Binder side chains at the surface of a Roadblock/LAMTOR2 domain

The surface this binder covers is a largely nonpolar helical face, edged with charged residues, together with the beta strands beside it. It belongs to a Roadblock/LAMTOR2 domain-containing protein from Gammaproteobacteria. The 68-residue minibinder meets it with a short strand and two helices.

Target sequence: MLQQRSAPDSLIHTAQQQIKEILTNVSGVEYVMICSSDGFELTSAYKKNVTNTGKLAAVSSSILAMVQAFLSEINLHGCQSITLEAENGKAFLSAVPNKNYPMLIVALTSQEVLLGQLLFSLKRCSGNIVQADAHYTS

Starting binder sequence: SPSITLNRAGLIALHKKVKPIIIRRLREELADVAPPGEQRRIEREVREALDEYYEEILEVFDEQLGKN

All the structures and binding effects described here are computed, and none has been measured. Each variant is made from, and compared with, the parent sequence, meaning the best design up to that point.

1. K17V replaces a lysine in the binder's first helix that rests against target F70. The K17V form of the binder is predicted to grip the target about as tightly, so the parent sequence stays. Valine also touches F70, while binder L65 loses its contact with target L84. In this background, either side chain seems able to cover the aromatic ring.

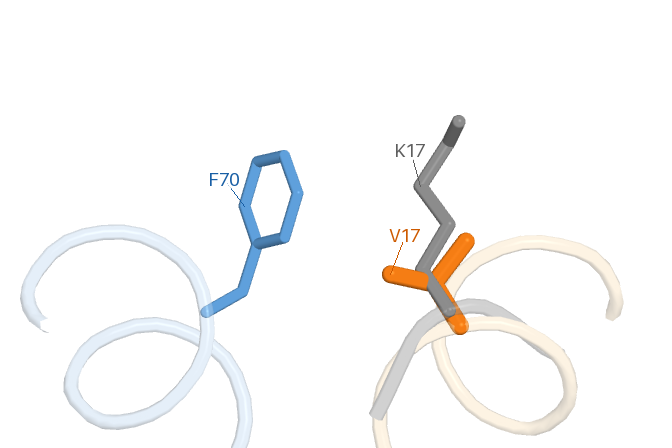
K17V beside target F70, with the old side chain in gray, the new one in orange and the target residue in blue. These views use one predicted model apiece and draw its polar contacts as dashes; the text follows the consensus of the predictions, so the two can differ.

2. N68K changes the binder's C-terminal residue, which only grazes target E87. Bottom line on N68K: predicted binding is essentially unaffected, and the replacement is dropped. The lysine brushes target N88, and the backbone of binder G66 gains a hydrogen bond to that residue. The chain end is probably too loosely engaged for its charge to matter.

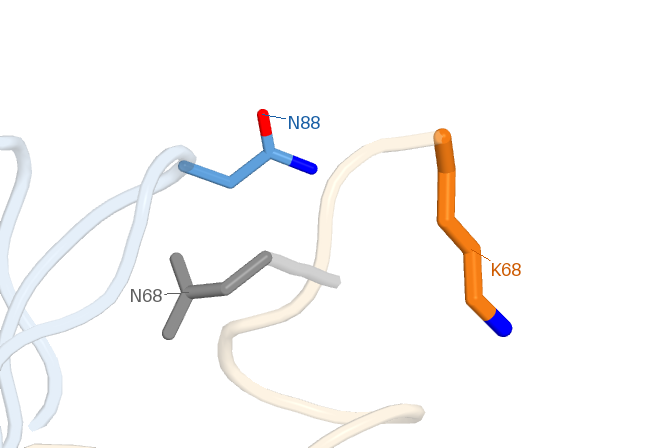
N68K near target N88, with the old binder superimposed on the new pose.

3. E59A removes a glutamate in the binder's second helix that forms a salt bridge with target K55. If E59A is introduced, binding is expected to stay about the same, so E59 remains. Alanine makes no lasting contact, but binder E63 picks up a hydrogen bond to target T51. That may compensate, or the bridge may be worth little, as is common where water competes for the charges.

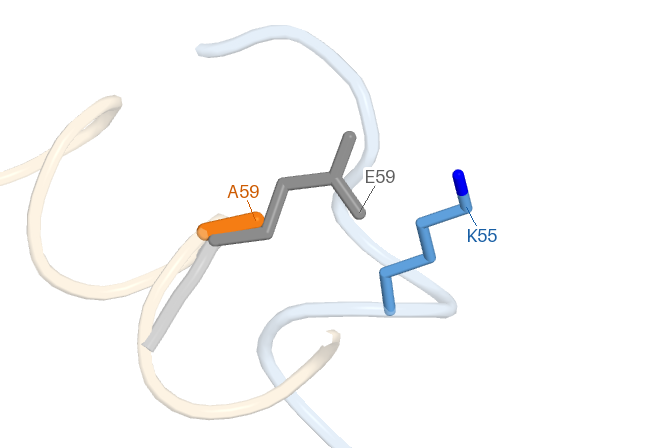
E59A and target K55.

4. Y53L replaces a tyrosine in the second helix that makes only glancing contact with target S62. The Y53L form is predicted to grip the target more tightly and becomes the parent sequence. Leucine settles against S62, although binder I57 loses contact with target M66. A smaller aliphatic side chain probably fits against this part of the target helix more easily than a rigid ring.

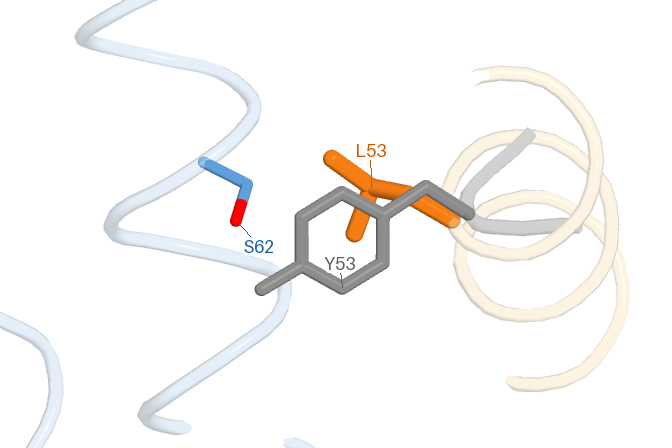
Y53L next to target S62.

5. D32K reverses a charge in a binder loop, at a position with no lasting target contact. Bottom line on D32K: no real change in computed binding, and the parent sequence stands. The lysine does not engage the target either, which likely explains why the sign of the charge makes so little difference.

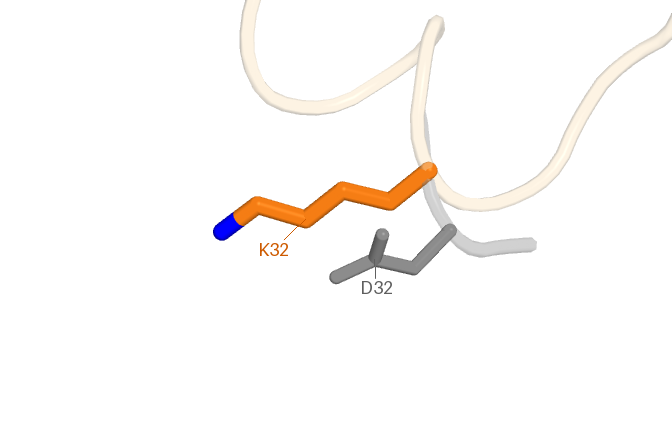
D32K, with no target residue near enough to draw.

6. V33T puts a hydroxyl group on the next loop residue, which also sits clear of the target. With V33T in the binder, modelled binding stays about the same, and valine is retained. Threonine has much the same shape and likewise finds no steady partner on the target.

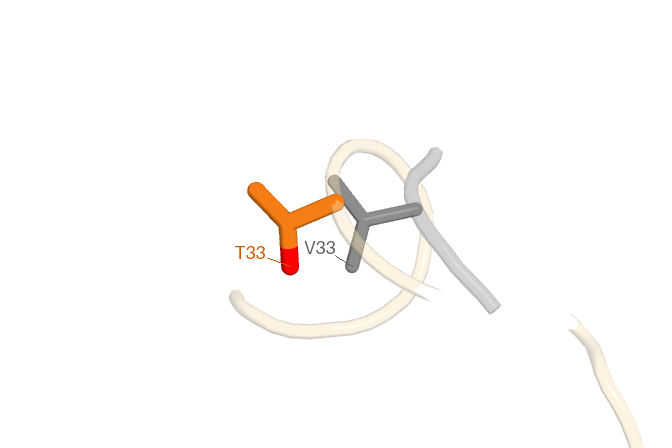
V33T, with no target residue within drawing range.

7. E56I replaces a glutamate in the second helix that lies against target K55 and V59 and forms a salt bridge with that lysine. The E56I form is predicted to hold the target about as tightly and is not kept. Isoleucine still touches K55, but the charge pairing and the V59 contact are gone. Nonpolar contact with the lysine's carbon chain may offset those losses.

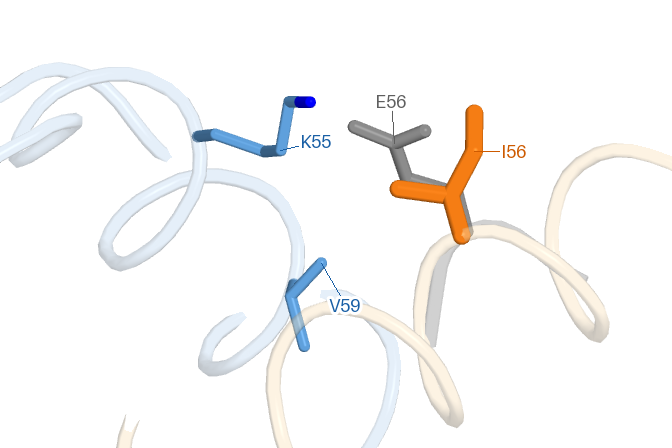
E56I with target K55 and V59.

8. L53F puts an aromatic ring where the binder's leucine rests on target S62. Bottom line on L53F: poorer predicted binding, so leucine stays. Phenylalanine also lies against S62, so the contacts alone do not explain the drop. With both tyrosine and phenylalanine behind leucine, a reasonable inference is that a broad, flat ring fits this spot poorly.

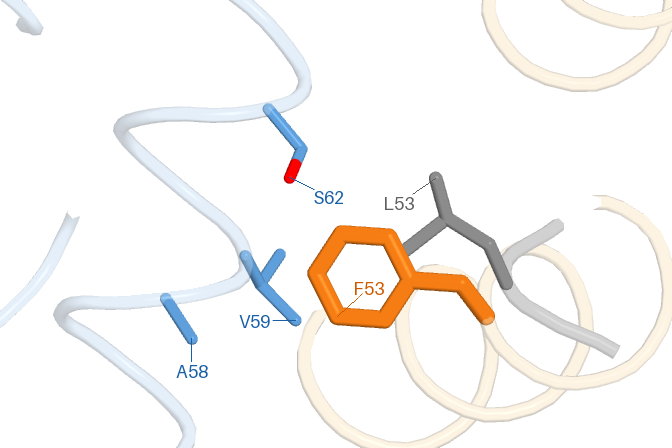
L53F among target A58, V59 and S62.

9. K17V is tried again, now on a parent sequence carrying L53, where binder K17 still leans on target F70. If K17V is introduced here, binding is predicted to improve, and the replacement is carried forward. Valine keeps the F70 contact, and a compact nonpolar group is a plausible partner for the ring. This time binder L65 does not lose its contact with target L84, which may account for the difference from variant 1, though that is uncertain.

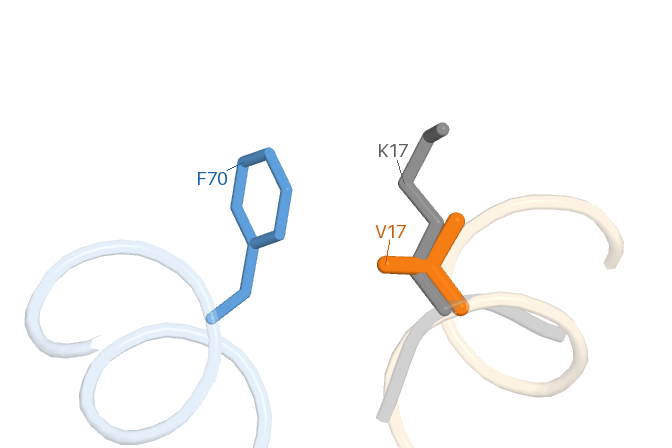
K17V against target F70.

10. P2I replaces a proline near the binder's N-terminus that skims target G78, C79, Q80 and S81. The P2I form grips the target about as tightly in the prediction, so proline stays. Isoleucine reaches target L71, L76, H77 and C79 and forms backbone hydrogen bonds with G78 and Q80. Binder S1 meets target Q80, binder S3 trades packing for a hydrogen bond at target S81, and binder E56 loses its packing against target K55. The cost of ordering a flexible tail may cancel the added contacts.

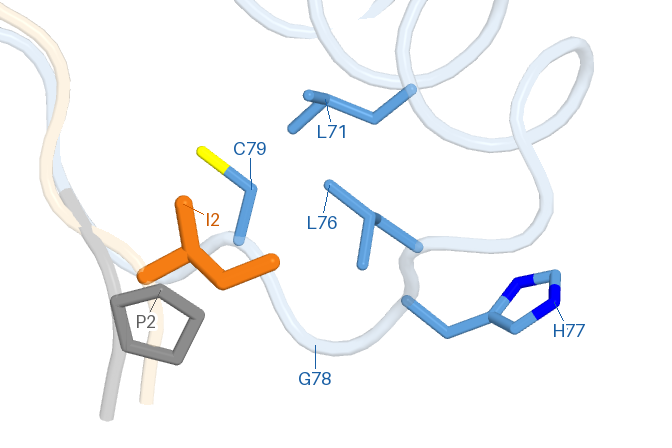
P2I with target L71, L76, H77, G78 and C79.

11. L53R and E56D come together in the second helix, where the leucine touches target S62 and the glutamate touches target K55 and V59. Bottom line on this pair: improved predicted binding, and both enter the parent sequence. Arginine keeps the S62 contact, while aspartate lies against K55 and forms a salt bridge with it. Binder Q64 loses its hydrogen bond to the backbone of target T51. The shorter acid may place its charge better, and flexible arginine may fit where rings struggle, but neither replacement is tested alone.

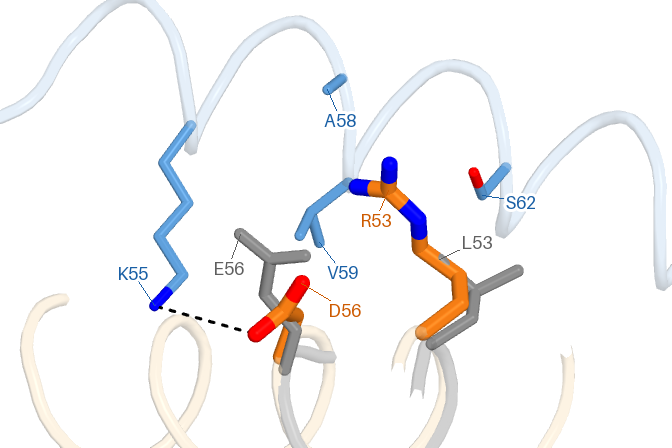
E56D and L53R with target K55, A58, V59 and S62.

12. K67N changes a lysine in the binder's tail that lightly brushes target E87 and N88. If K67N is introduced, binding is expected to remain much as it is, and lysine is kept. Asparagine only grazes E87. As at binder position 68, the side chain seems too peripheral to count for much.

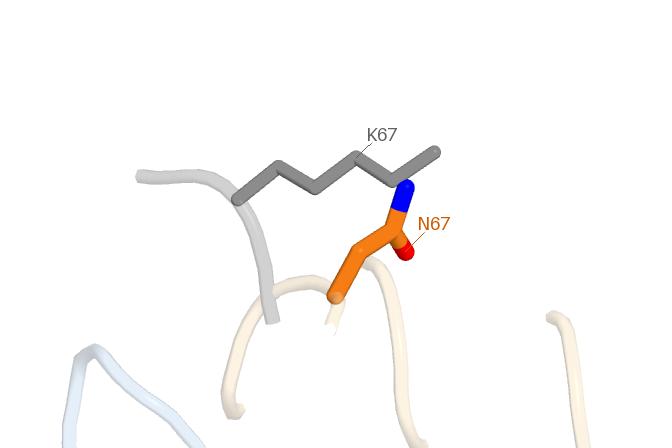
K67N, with the old binder overlaid on the new pose and no target residue close enough to draw.

13. L6H and L65F alter two binder leucines that both touch target L84. Binder L6 also pairs its backbone with target T83 and E85, while binder L65 contacts target K90 and A91 and shares a backbone hydrogen bond with N88. The doubly replaced form is predicted to grip the target far less tightly and is discarded. No reliable bound arrangement emerges, so new contacts cannot be assigned. Histidine may be too polar beside L84, or phenylalanine too bulky, or both.

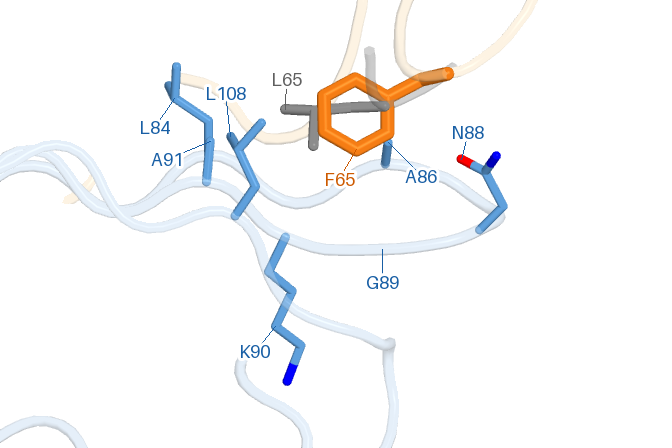
L65F with target L84, A86, N88, G89, K90, A91 and L108.

14. R53L, Y54N and L65I all fall in the binder's second helix. The arginine touches target S62, the tyrosine has no steady target contact, and the leucine meets target L84, K90 and A91, with a backbone bond to N88. Bottom line on the trio: improved computed binding, and all three are carried forward. Binder L53 rests on S62, and N54 stays off the target. Isoleucine keeps the leucine's packing partners without the N88 bond, and binder Q64 regains its bond to target T51. The branched isoleucine may sit better against the target strands, but the gain belongs to the set.

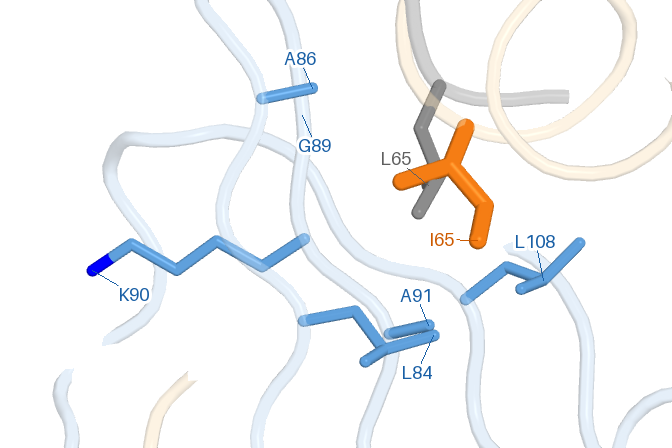
L65I with target L84, A86, G89, K90, A91 and L108.

15. S3D, H15Q and Q39R replace a serine that skims target S81, a histidine in the first helix that skims target M66, and a glutamate in the second helix with no lasting target contact. If all three are introduced, predicted binding stays about the same, and none is kept. The aspartate forms a hydrogen bond to S81, the new glutamine settles onto M66, and the arginine remains unengaged. These small additions apparently contribute little in combination.

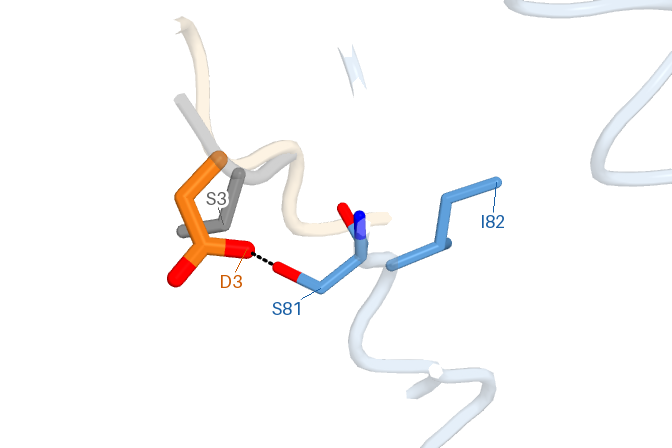
S3D beside target S81 and I82.

16. N7D, D56E and I65L change a loop asparagine that grazes target E85, the aspartate paired with target K55, and the isoleucine on target L84, K90 and A91. This form is predicted to grip the target about as tightly, leaving the parent sequence in place. Binder D7 still only grazes E85, E56 touches target V59 in place of K55, and L65 exchanges L84 for target A86. Positions 56 and 65 keep their chemical character, which may be why the shifts are tolerated.

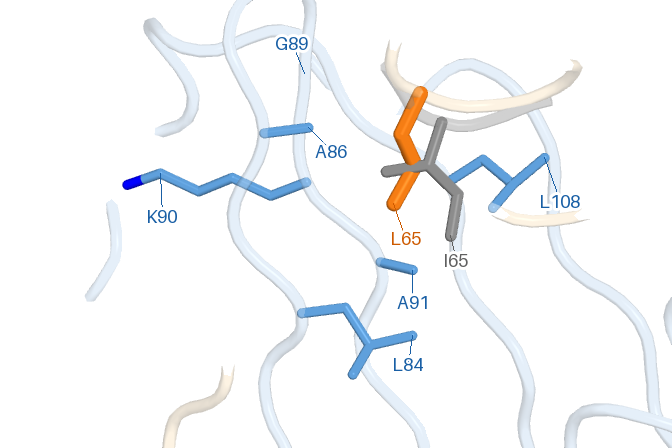
I65L amid target L84, A86, G89, K90, A91 and L108.

17. R24Y, I65Q and K67S replace an arginine in the first helix that forms a salt bridge with target E73, the isoleucine on target L84, K90 and A91, and a lysine that brushes target N88. Bottom line on this set: far poorer predicted binding, and it is dropped. Binder Y24 and S67 have no steady target contact, and Q65 shifts to target A86 and N88, with a backbone hydrogen bond to the latter. Binder I4 moves from target L71 to I82, binder I21 leaves target F70, and binder Q64 loses its bond to target T51. Giving up both a charge pair and a nonpolar anchor plausibly unsettles the wider interface, though their shares cannot be separated.

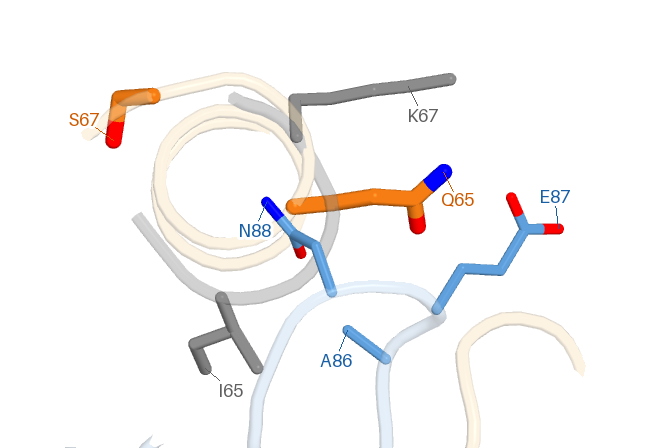
I65Q and K67S near target A86, E87 and N88, with the old binder superimposed on the new pose.

18. H15Q, I57T and I65L replace the histidine that skims target M66, an isoleucine on target V59 and I63, and the isoleucine on target L84, K90 and A91. If these are introduced, binding is expected to weaken, so the parent sequence is retained. Binder Q15 and T57 keep the same partners, while L65 adds target G89 and a backbone bond to N88. Binder L14 gains target F70 as binder I21 loses it, binder F61 leaves target E85, and the bond from binder Q64 to target T51 disappears. H15Q and I65L each appeared in a neutral variant, so suspicion falls on threonine's hydroxyl facing a nonpolar patch, although I57T is not isolated.

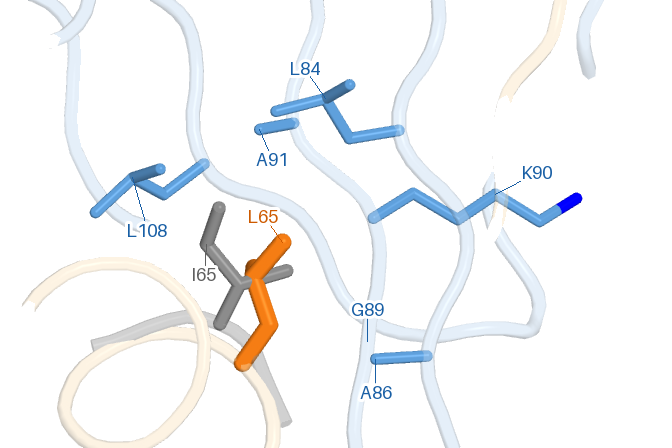
I65L and the surrounding target residues L84, A86, G89, K90, A91 and L108.

19. N7K, V18E and G66F replace the asparagine that grazes target E85, a valine in the first helix lying on target M66 and F70, and a glycine whose backbone forms a hydrogen bond to target N88. This form is predicted to grip the target far less tightly and is not kept. Its placement on the target is too uncertain to read contacts from. Burying a glutamate against methionine and phenylalanine is a likely cost, but a large ring in place of glycine could also disturb the end of the second helix, and an effect of N7K cannot be excluded.

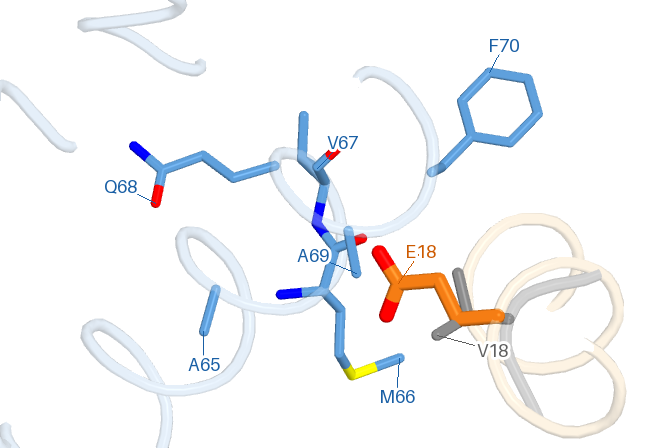
V18E with target A65, M66, V67, Q68, A69 and F70, the variant overlaid on the earlier design's pose.

The best design overall is variant 14, which is predicted to bind far better than the starting binder. It differs from the start by K17V, Y53L, Y54N, E56D and L65I, and its interface is modelled with confidence.

Final binder sequence: SPSITLNRAGLIALHKVVKPIIIRRLREELADVAPPGEQRRIEREVREALDELNEDILEVFDEQIGKN

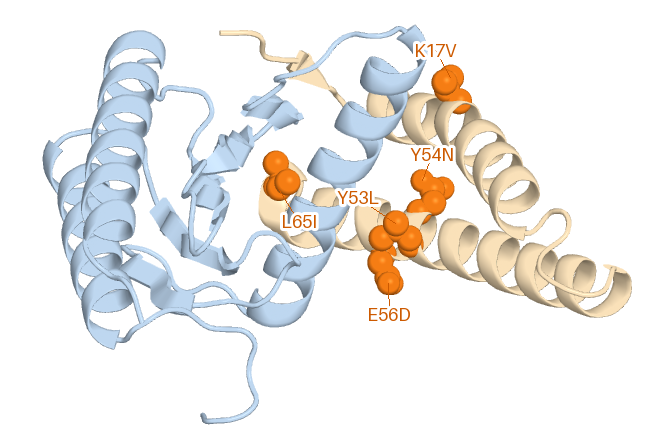
The whole final complex, with the target in pale blue, the binder in pale orange and the side chains that differ from the start as orange spheres.

For this target, the predictions favor a paired strand beside a broad nonpolar core. Binder I4 and L6 make backbone bonds along target S81, T83 and E85 while their side chains meet L71 and L84. In the first helix, binder L11, L14, V17, V18 and I21 supply aliphatic cover for target I63, M66, V67 and F70. In the second, binder I57 and V60 cover the patch around target V59, and binder F61 and an isoleucine or leucine at 65 lie against the region around target L84. Binder position 53, facing target S62, does better with leucine than with either aromatic ring tried, and arginine also works there alongside D56.

At the rim, the favored design sets binder R24 and R25 against target E73 and binder D56 and E59 against target K55, although each acidic position tolerates an uncharged replacement when changed alone. Changes confined to the connecting loop or the tails make little predicted difference, even when they add contacts. The main thing to avoid is a polar or charged side chain at binder position 6, 18, 57 or 65. Each is tried only in company with other replacements, but every variant carrying one is predicted to bind more weakly.